Client: The target is a bacterial DUF3782 domain-containing protein: MKFNPFGSKWGDFIEDFVAPAAEWLFKEWGIEIHEVYQQARKWREDGKRIEIDIVGVNSEYIVLIKVSTTLGIDDVKEHLERLAQFREFFPQYGNRKIVGAVAGIVIDEGADKFAYKNGLFVIAQSGESVKILNDPNFKPKLL

The starting design is a 65-residue minibinder: PVEFAFNLLLNYMEYKREKITDKEELLEELREFGARFFRKLRELVPEEEVEYYQRLFEKKLKEYE

What is the site like?

Consultant: It is largely hydrophobic. The target's helices supply W10, F13, I14, F17, V18, P20 and W24, with charged K9, D16, E23 and K27 alongside. Its strands and loops add G104, I105, A124, Q125 and E128 to V130. The binder meets these mainly with its first two helices. Every structure and binding effect here is computed, not measured.

Client: What does L8R + Y15W do to the starting design?

Consultant: It ranks far worse, with no reliable binding mode. Binder L8 normally lies against target F17, V18 and V130, a greasy spot that probably suits a charge poorly. Y15W also removes the hydroxyl available to hydrogen-bond with target E23, so either mutation could be responsible.

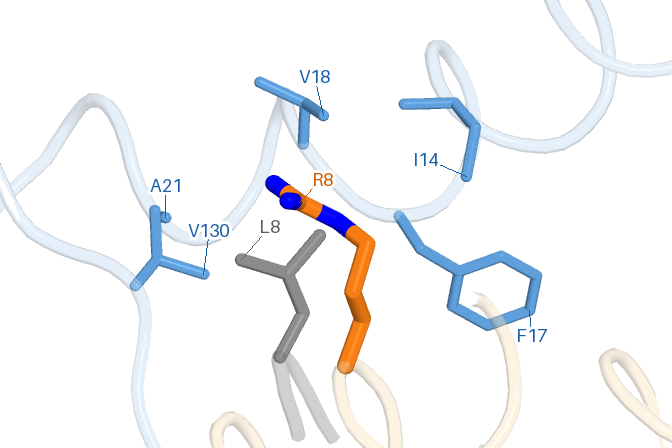
L8R with target I14, F17, V18, A21 and V130; close-ups show old side chains gray, new ones orange and target residues blue. These views use one predicted model apiece and draw its polar contacts as dashes; the discussion ignores those that don't recur across predictions.

Client: And A5T + L44S?

Consultant: Predicted binding is reduced. In the first helix, T5 adds target F17 to its F13 contact. In the second, L44 covered target K9, W10 and F13, whereas the small, polar serine reaches only W10. That lost cover may outweigh the gain.

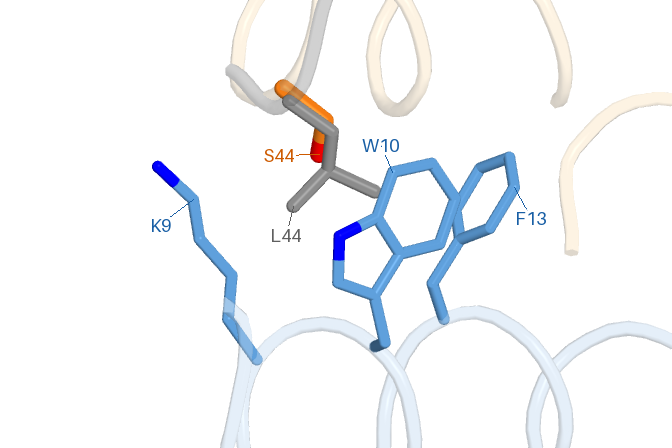
L44S with target K9, W10 and F13.

Client: How about F4M + A5E?

Consultant: This design is predicted to bind far worse and finds no dependable placement. Binder F4 spans target I14, G104, I105, A124, Q125 and V130. Methionine lacks its flat ring, and E5 would bring a charge beside target F13. Both are plausible costs.

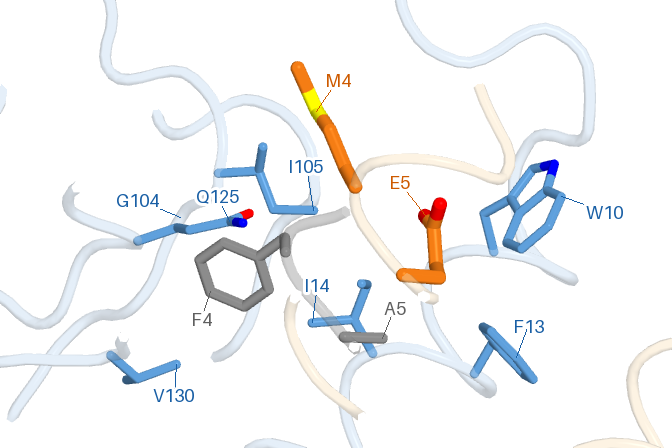
F4M + A5E with target W10, F13, I14, G104, I105, Q125 and V130.

Client: L8M + L44Y?

Consultant: It ranks far worse. Both new side chains keep the leucines' partners, although binder N11 loses its hydrogen bond to target S129 and binder K40 leaves target F17. The contacts hardly explain so large a drop.

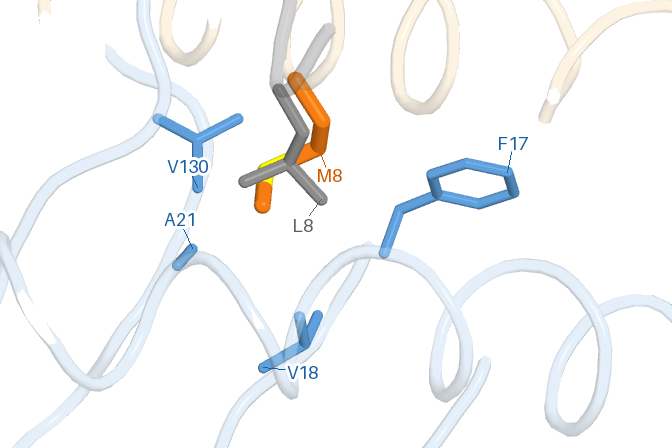
L8M with target F17, V18, A21 and V130.

Client: What happens with Y15R + L41Y?

Consultant: Predicted binding is reduced. R15 stays against target W24 and forms a salt bridge with target E28, but gives up tyrosine's hydrogen bond to E23. Y41 touches target F13 as leucine did, and the bond from binder N11 to target S129 disappears. The new charge pair apparently cannot compensate.

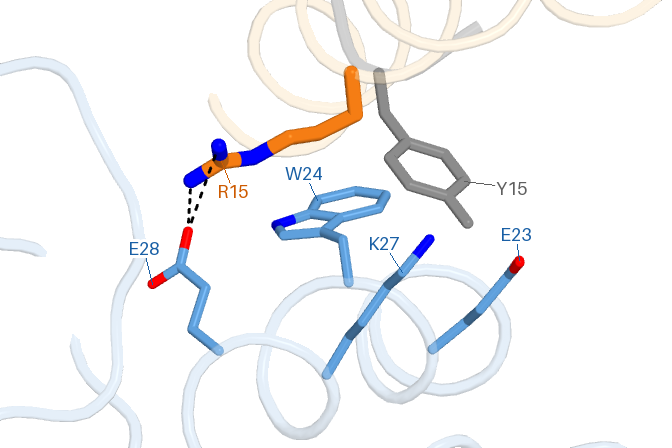
Y15R with target E23, W24, K27 and E28.

Client: And P1M + N7L?

Consultant: It ranks better and becomes the working design. At the binder's tip, proline touched only target W10, while the longer methionine also reaches T69 and I105. L7 trades a hydrogen bond to target Q125 for nonpolar contact with it, and keeps E128. Added hydrophobic cover at either position may be what helps.

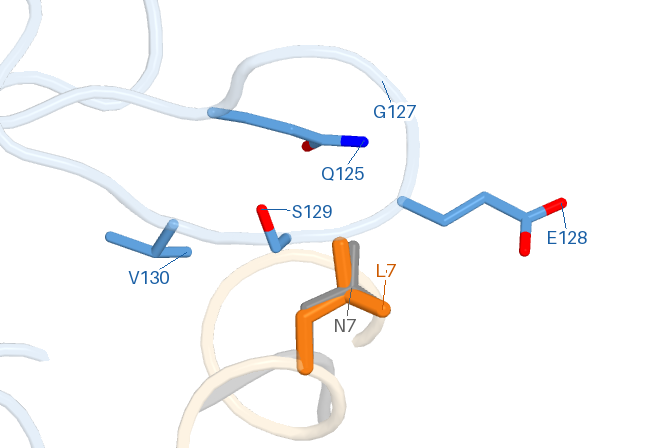
N7L with target Q125, G127, E128, S129 and V130.

Client: From there, N11S + F37M?

Consultant: Predicted binding is greatly reduced. S11 still touches target W24 but loses asparagine's hydrogen bond to the V130 backbone, probably because it is too short. M37 keeps target F13 and F17, though without an aromatic ring. Binder F4 and L8 also slip from target G104 and V18, respectively.

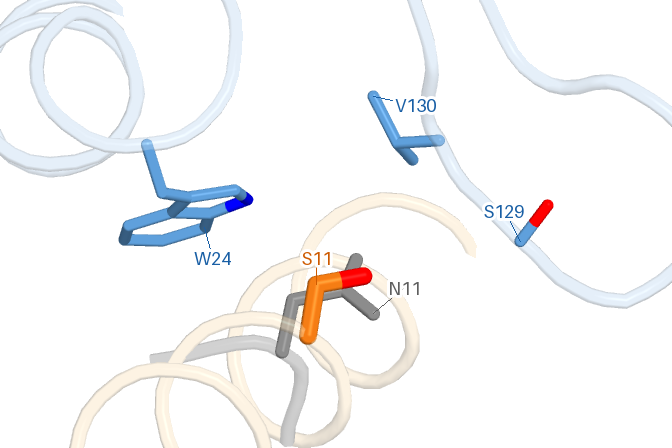
N11S with target W24, S129 and V130.

Client: What about N11Q + Y12W?

Consultant: This one is predicted to bind far better, and both mutations enter the working design. Q11 keeps the bond to target V130's backbone and the W24 contact, and now rests against S129. W12 meets target W24 as tyrosine did, with a broader ring. A longer amide and more aromatic surface may fit more snugly, but their shares cannot be separated.

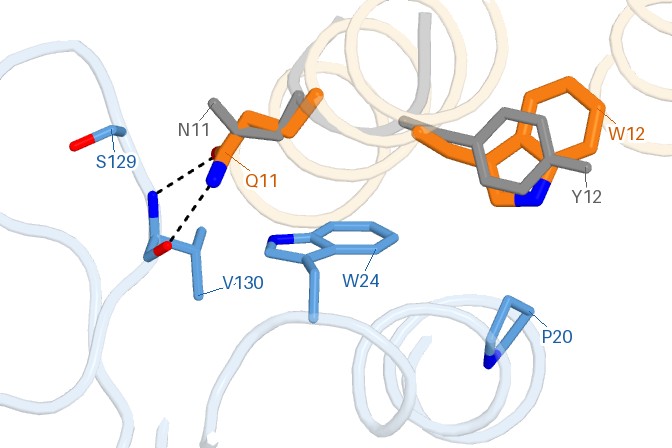
N11Q + Y12W with target P20, W24, S129 and V130.

Client: E3D + L8A?

Consultant: It ranks far worse. Binder position 3 only grazes target Q125 with either acid. A8 retains target F17 but loses V18 and V130. Binder F4 and Q11 pick up those two, yet the missing leucine bulk remains the likelier cause.

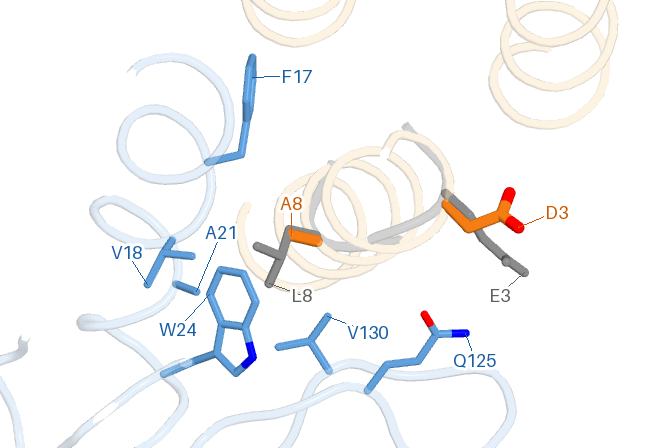
E3D + L8A with target F17, V18, A21, W24, Q125 and V130.

Client: How does W12F + F33M fare?

Consultant: It is predicted to bind worse. F12 touches target P20 as well as W24, but M33, in the second helix, holds no lasting contact where phenylalanine met target F17 and P20. Together they probably leave that patch less covered.

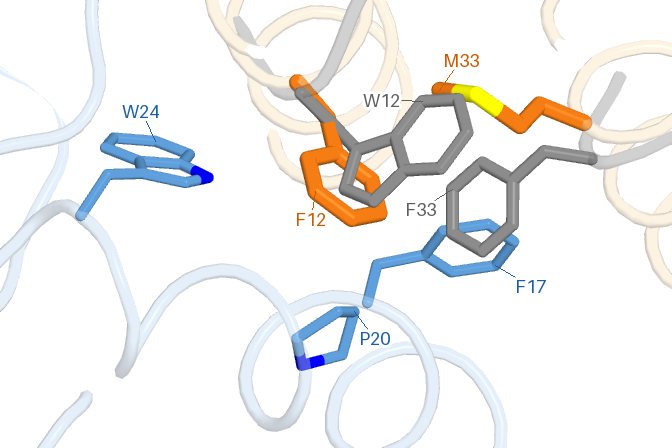
W12F + F33M with target F17, P20 and W24.

Client: And F4N + Q11W?

Consultant: Predicted binding is greatly reduced, and the binder's placement becomes uncertain. N4 would put a small polar group among target I14, I105 and V130, while W11 replaces the amide that bonds to V130's backbone with a bulky ring.

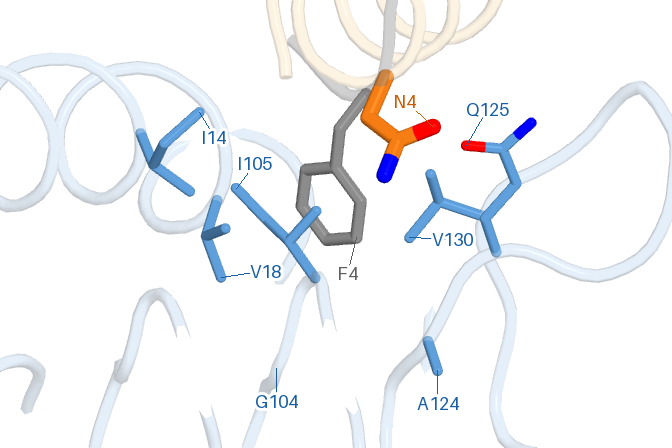
F4N laid onto the earlier design's pose, with target I14, V18, G104, I105, A124, Q125 and V130.

Client: What about F33M + R36F?

Consultant: It ranks better, so both are carried forward. M33 again lets go of target F17 and P20. However, F36 lies against target D16 and F17, where arginine had no stable partner, and binder W12 now reaches F17 and P20. The patch seems to be covered afresh by these rings, though neither mutation is seen alone.

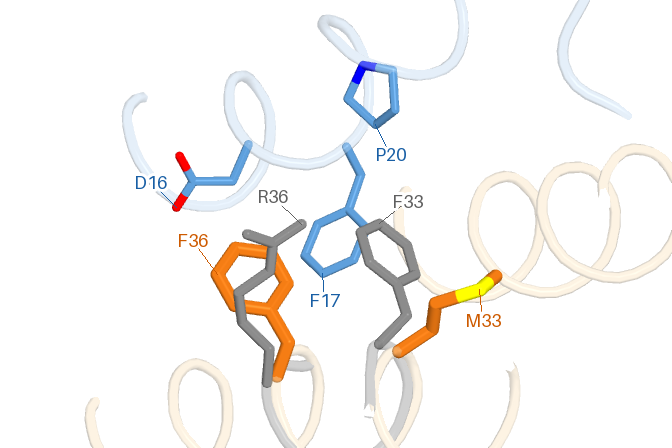
F33M + R36F with target D16, F17 and P20.

Client: Then M1P + W12F?

Consultant: It is predicted to bind far worse. P1 keeps target W10 but loses I105, and F12 keeps target P20 and W24 but loses F17. Both shorten the binder's hydrophobic reach, which new contacts from its L8 and Q11 apparently cannot offset.

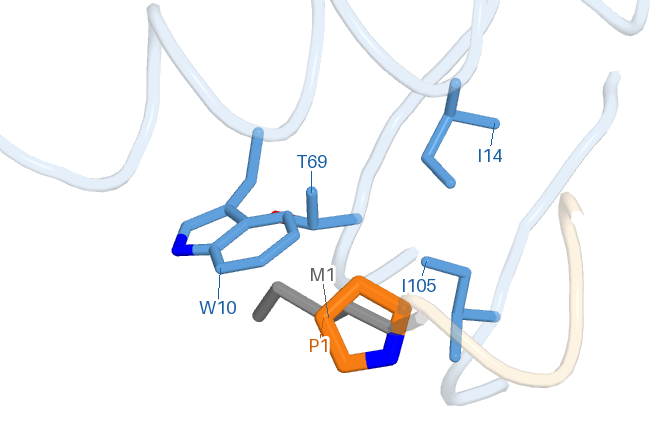
M1P with target W10, I14, T69 and I105.

Client: L8K + Q11M?

Consultant: This ranks far worse, with no convincing bound arrangement. Lysine would bring a charge against target F17, V18 and V130, and methionine cannot make glutamine's hydrogen bond to the target backbone.

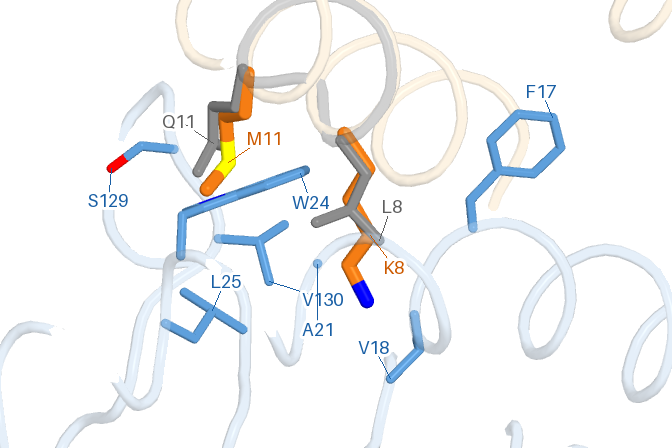
L8K + Q11M laid onto the earlier design's pose, with target F17, V18, A21, W24, L25, S129 and V130.

Client: How about A5L + Q11V?

Consultant: Predicted binding is greatly reduced, and no trustworthy complex emerges. Binder A5 now sits against target F13 and F17, where leucine may be too large. Valine at 11 also forfeits the bond to target V130.

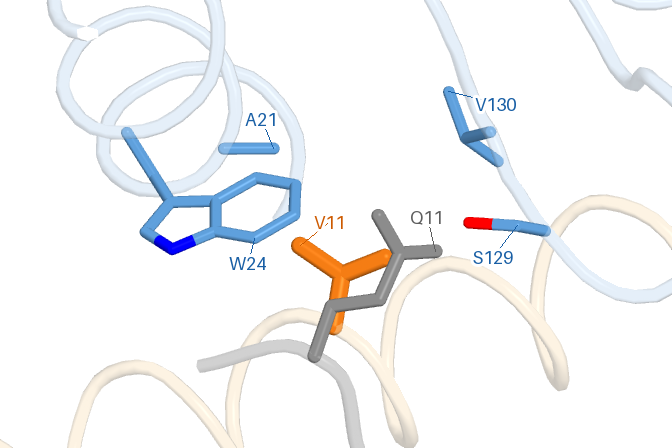
Q11V with target A21, W24, S129 and V130.

Client: And E3N + W12L?

Consultant: It ranks far worse. N3 only brushes target Q125, as glutamate did. L12, like phenylalanine, holds target P20 and W24 but misses F17. Although binder L8 gains target W24, this suggests tryptophan's span matters.

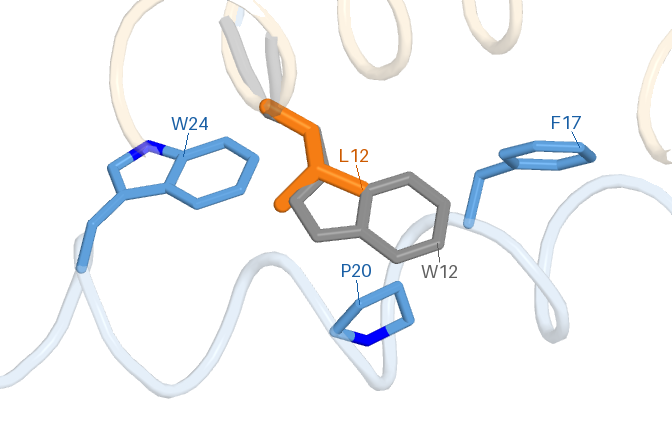
W12L with target F17, P20 and W24.

Client: What does Q11Y + F37I do?

Consultant: That design is predicted to bind far worse, without a clear binding position. Tyrosine may not fit where glutamine bonds to target V130, and isoleucine removes the ring lying against target F13 and F17.

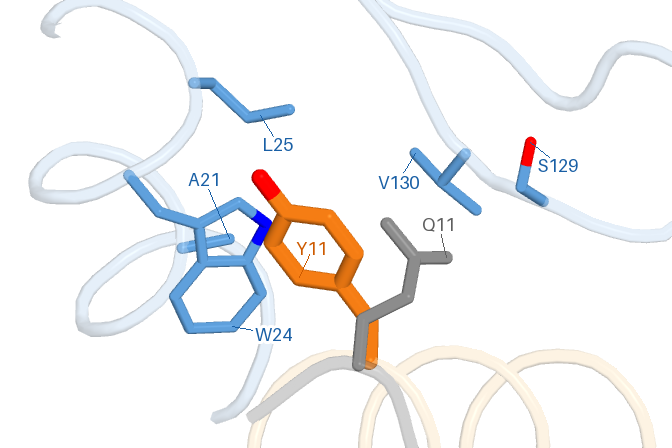
Q11Y laid onto the earlier design's pose, with target A21, W24, L25, S129 and V130.

Client: F4V + F37M?

Consultant: It ranks far worse, and its placement is unreliable. Valine is probably too small to stretch from target I14 to V130, and M37 takes a ring away from target F13 and F17. Staying hydrophobic is apparently not enough.

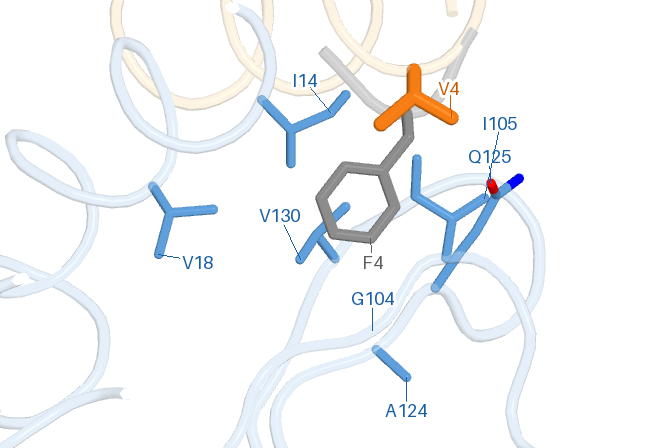
F4V laid onto the earlier design's pose, with target I14, V18, G104, I105, A124, Q125 and V130.

Client: Which design is best overall?

Consultant: The one carrying P1M + N7L + N11Q + Y12W + F33M + R36F. It ranks far better than the start, with a confidently predicted interface: MVEFAFLLLLQWMEYKREKITDKEELLEELREMGAFFFRKLRELVPEEEVEYYQRLFEKKLKEYE

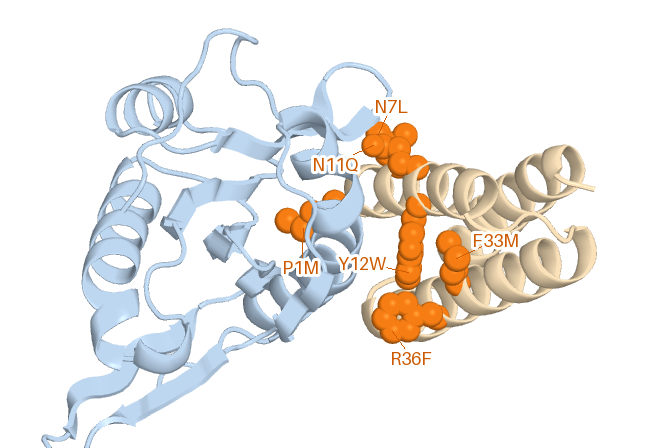
The whole final complex, with the target pale blue, the binder pale orange and side chains that differ from the start as orange spheres.

Client: So what does this target want from a binder?

Consultant: Mutations always come in pairs here, so single-position preferences are inferences. The predictions favor a broad hydrophobic face. On the binder's first helix, that means F4 against target I14, I105 and V130, L8 against F17 and V18, and W12 spanning F17, P20 and W24, with position 5 kept small. Binder M1 and L7 extend the edges. On the second helix, they favor F36 and F37 over target F17, and leucines at 41 and 44 beside target F13.

The favored polar links join binder Q11 to target V130's backbone, binder Y15 to target E23, and binder K40 to target D16. The predictions argue against charges at binder positions 5 and 8, shrinking 4, 8, 12 or 44, and losing the amide at 11 or the ring at 37.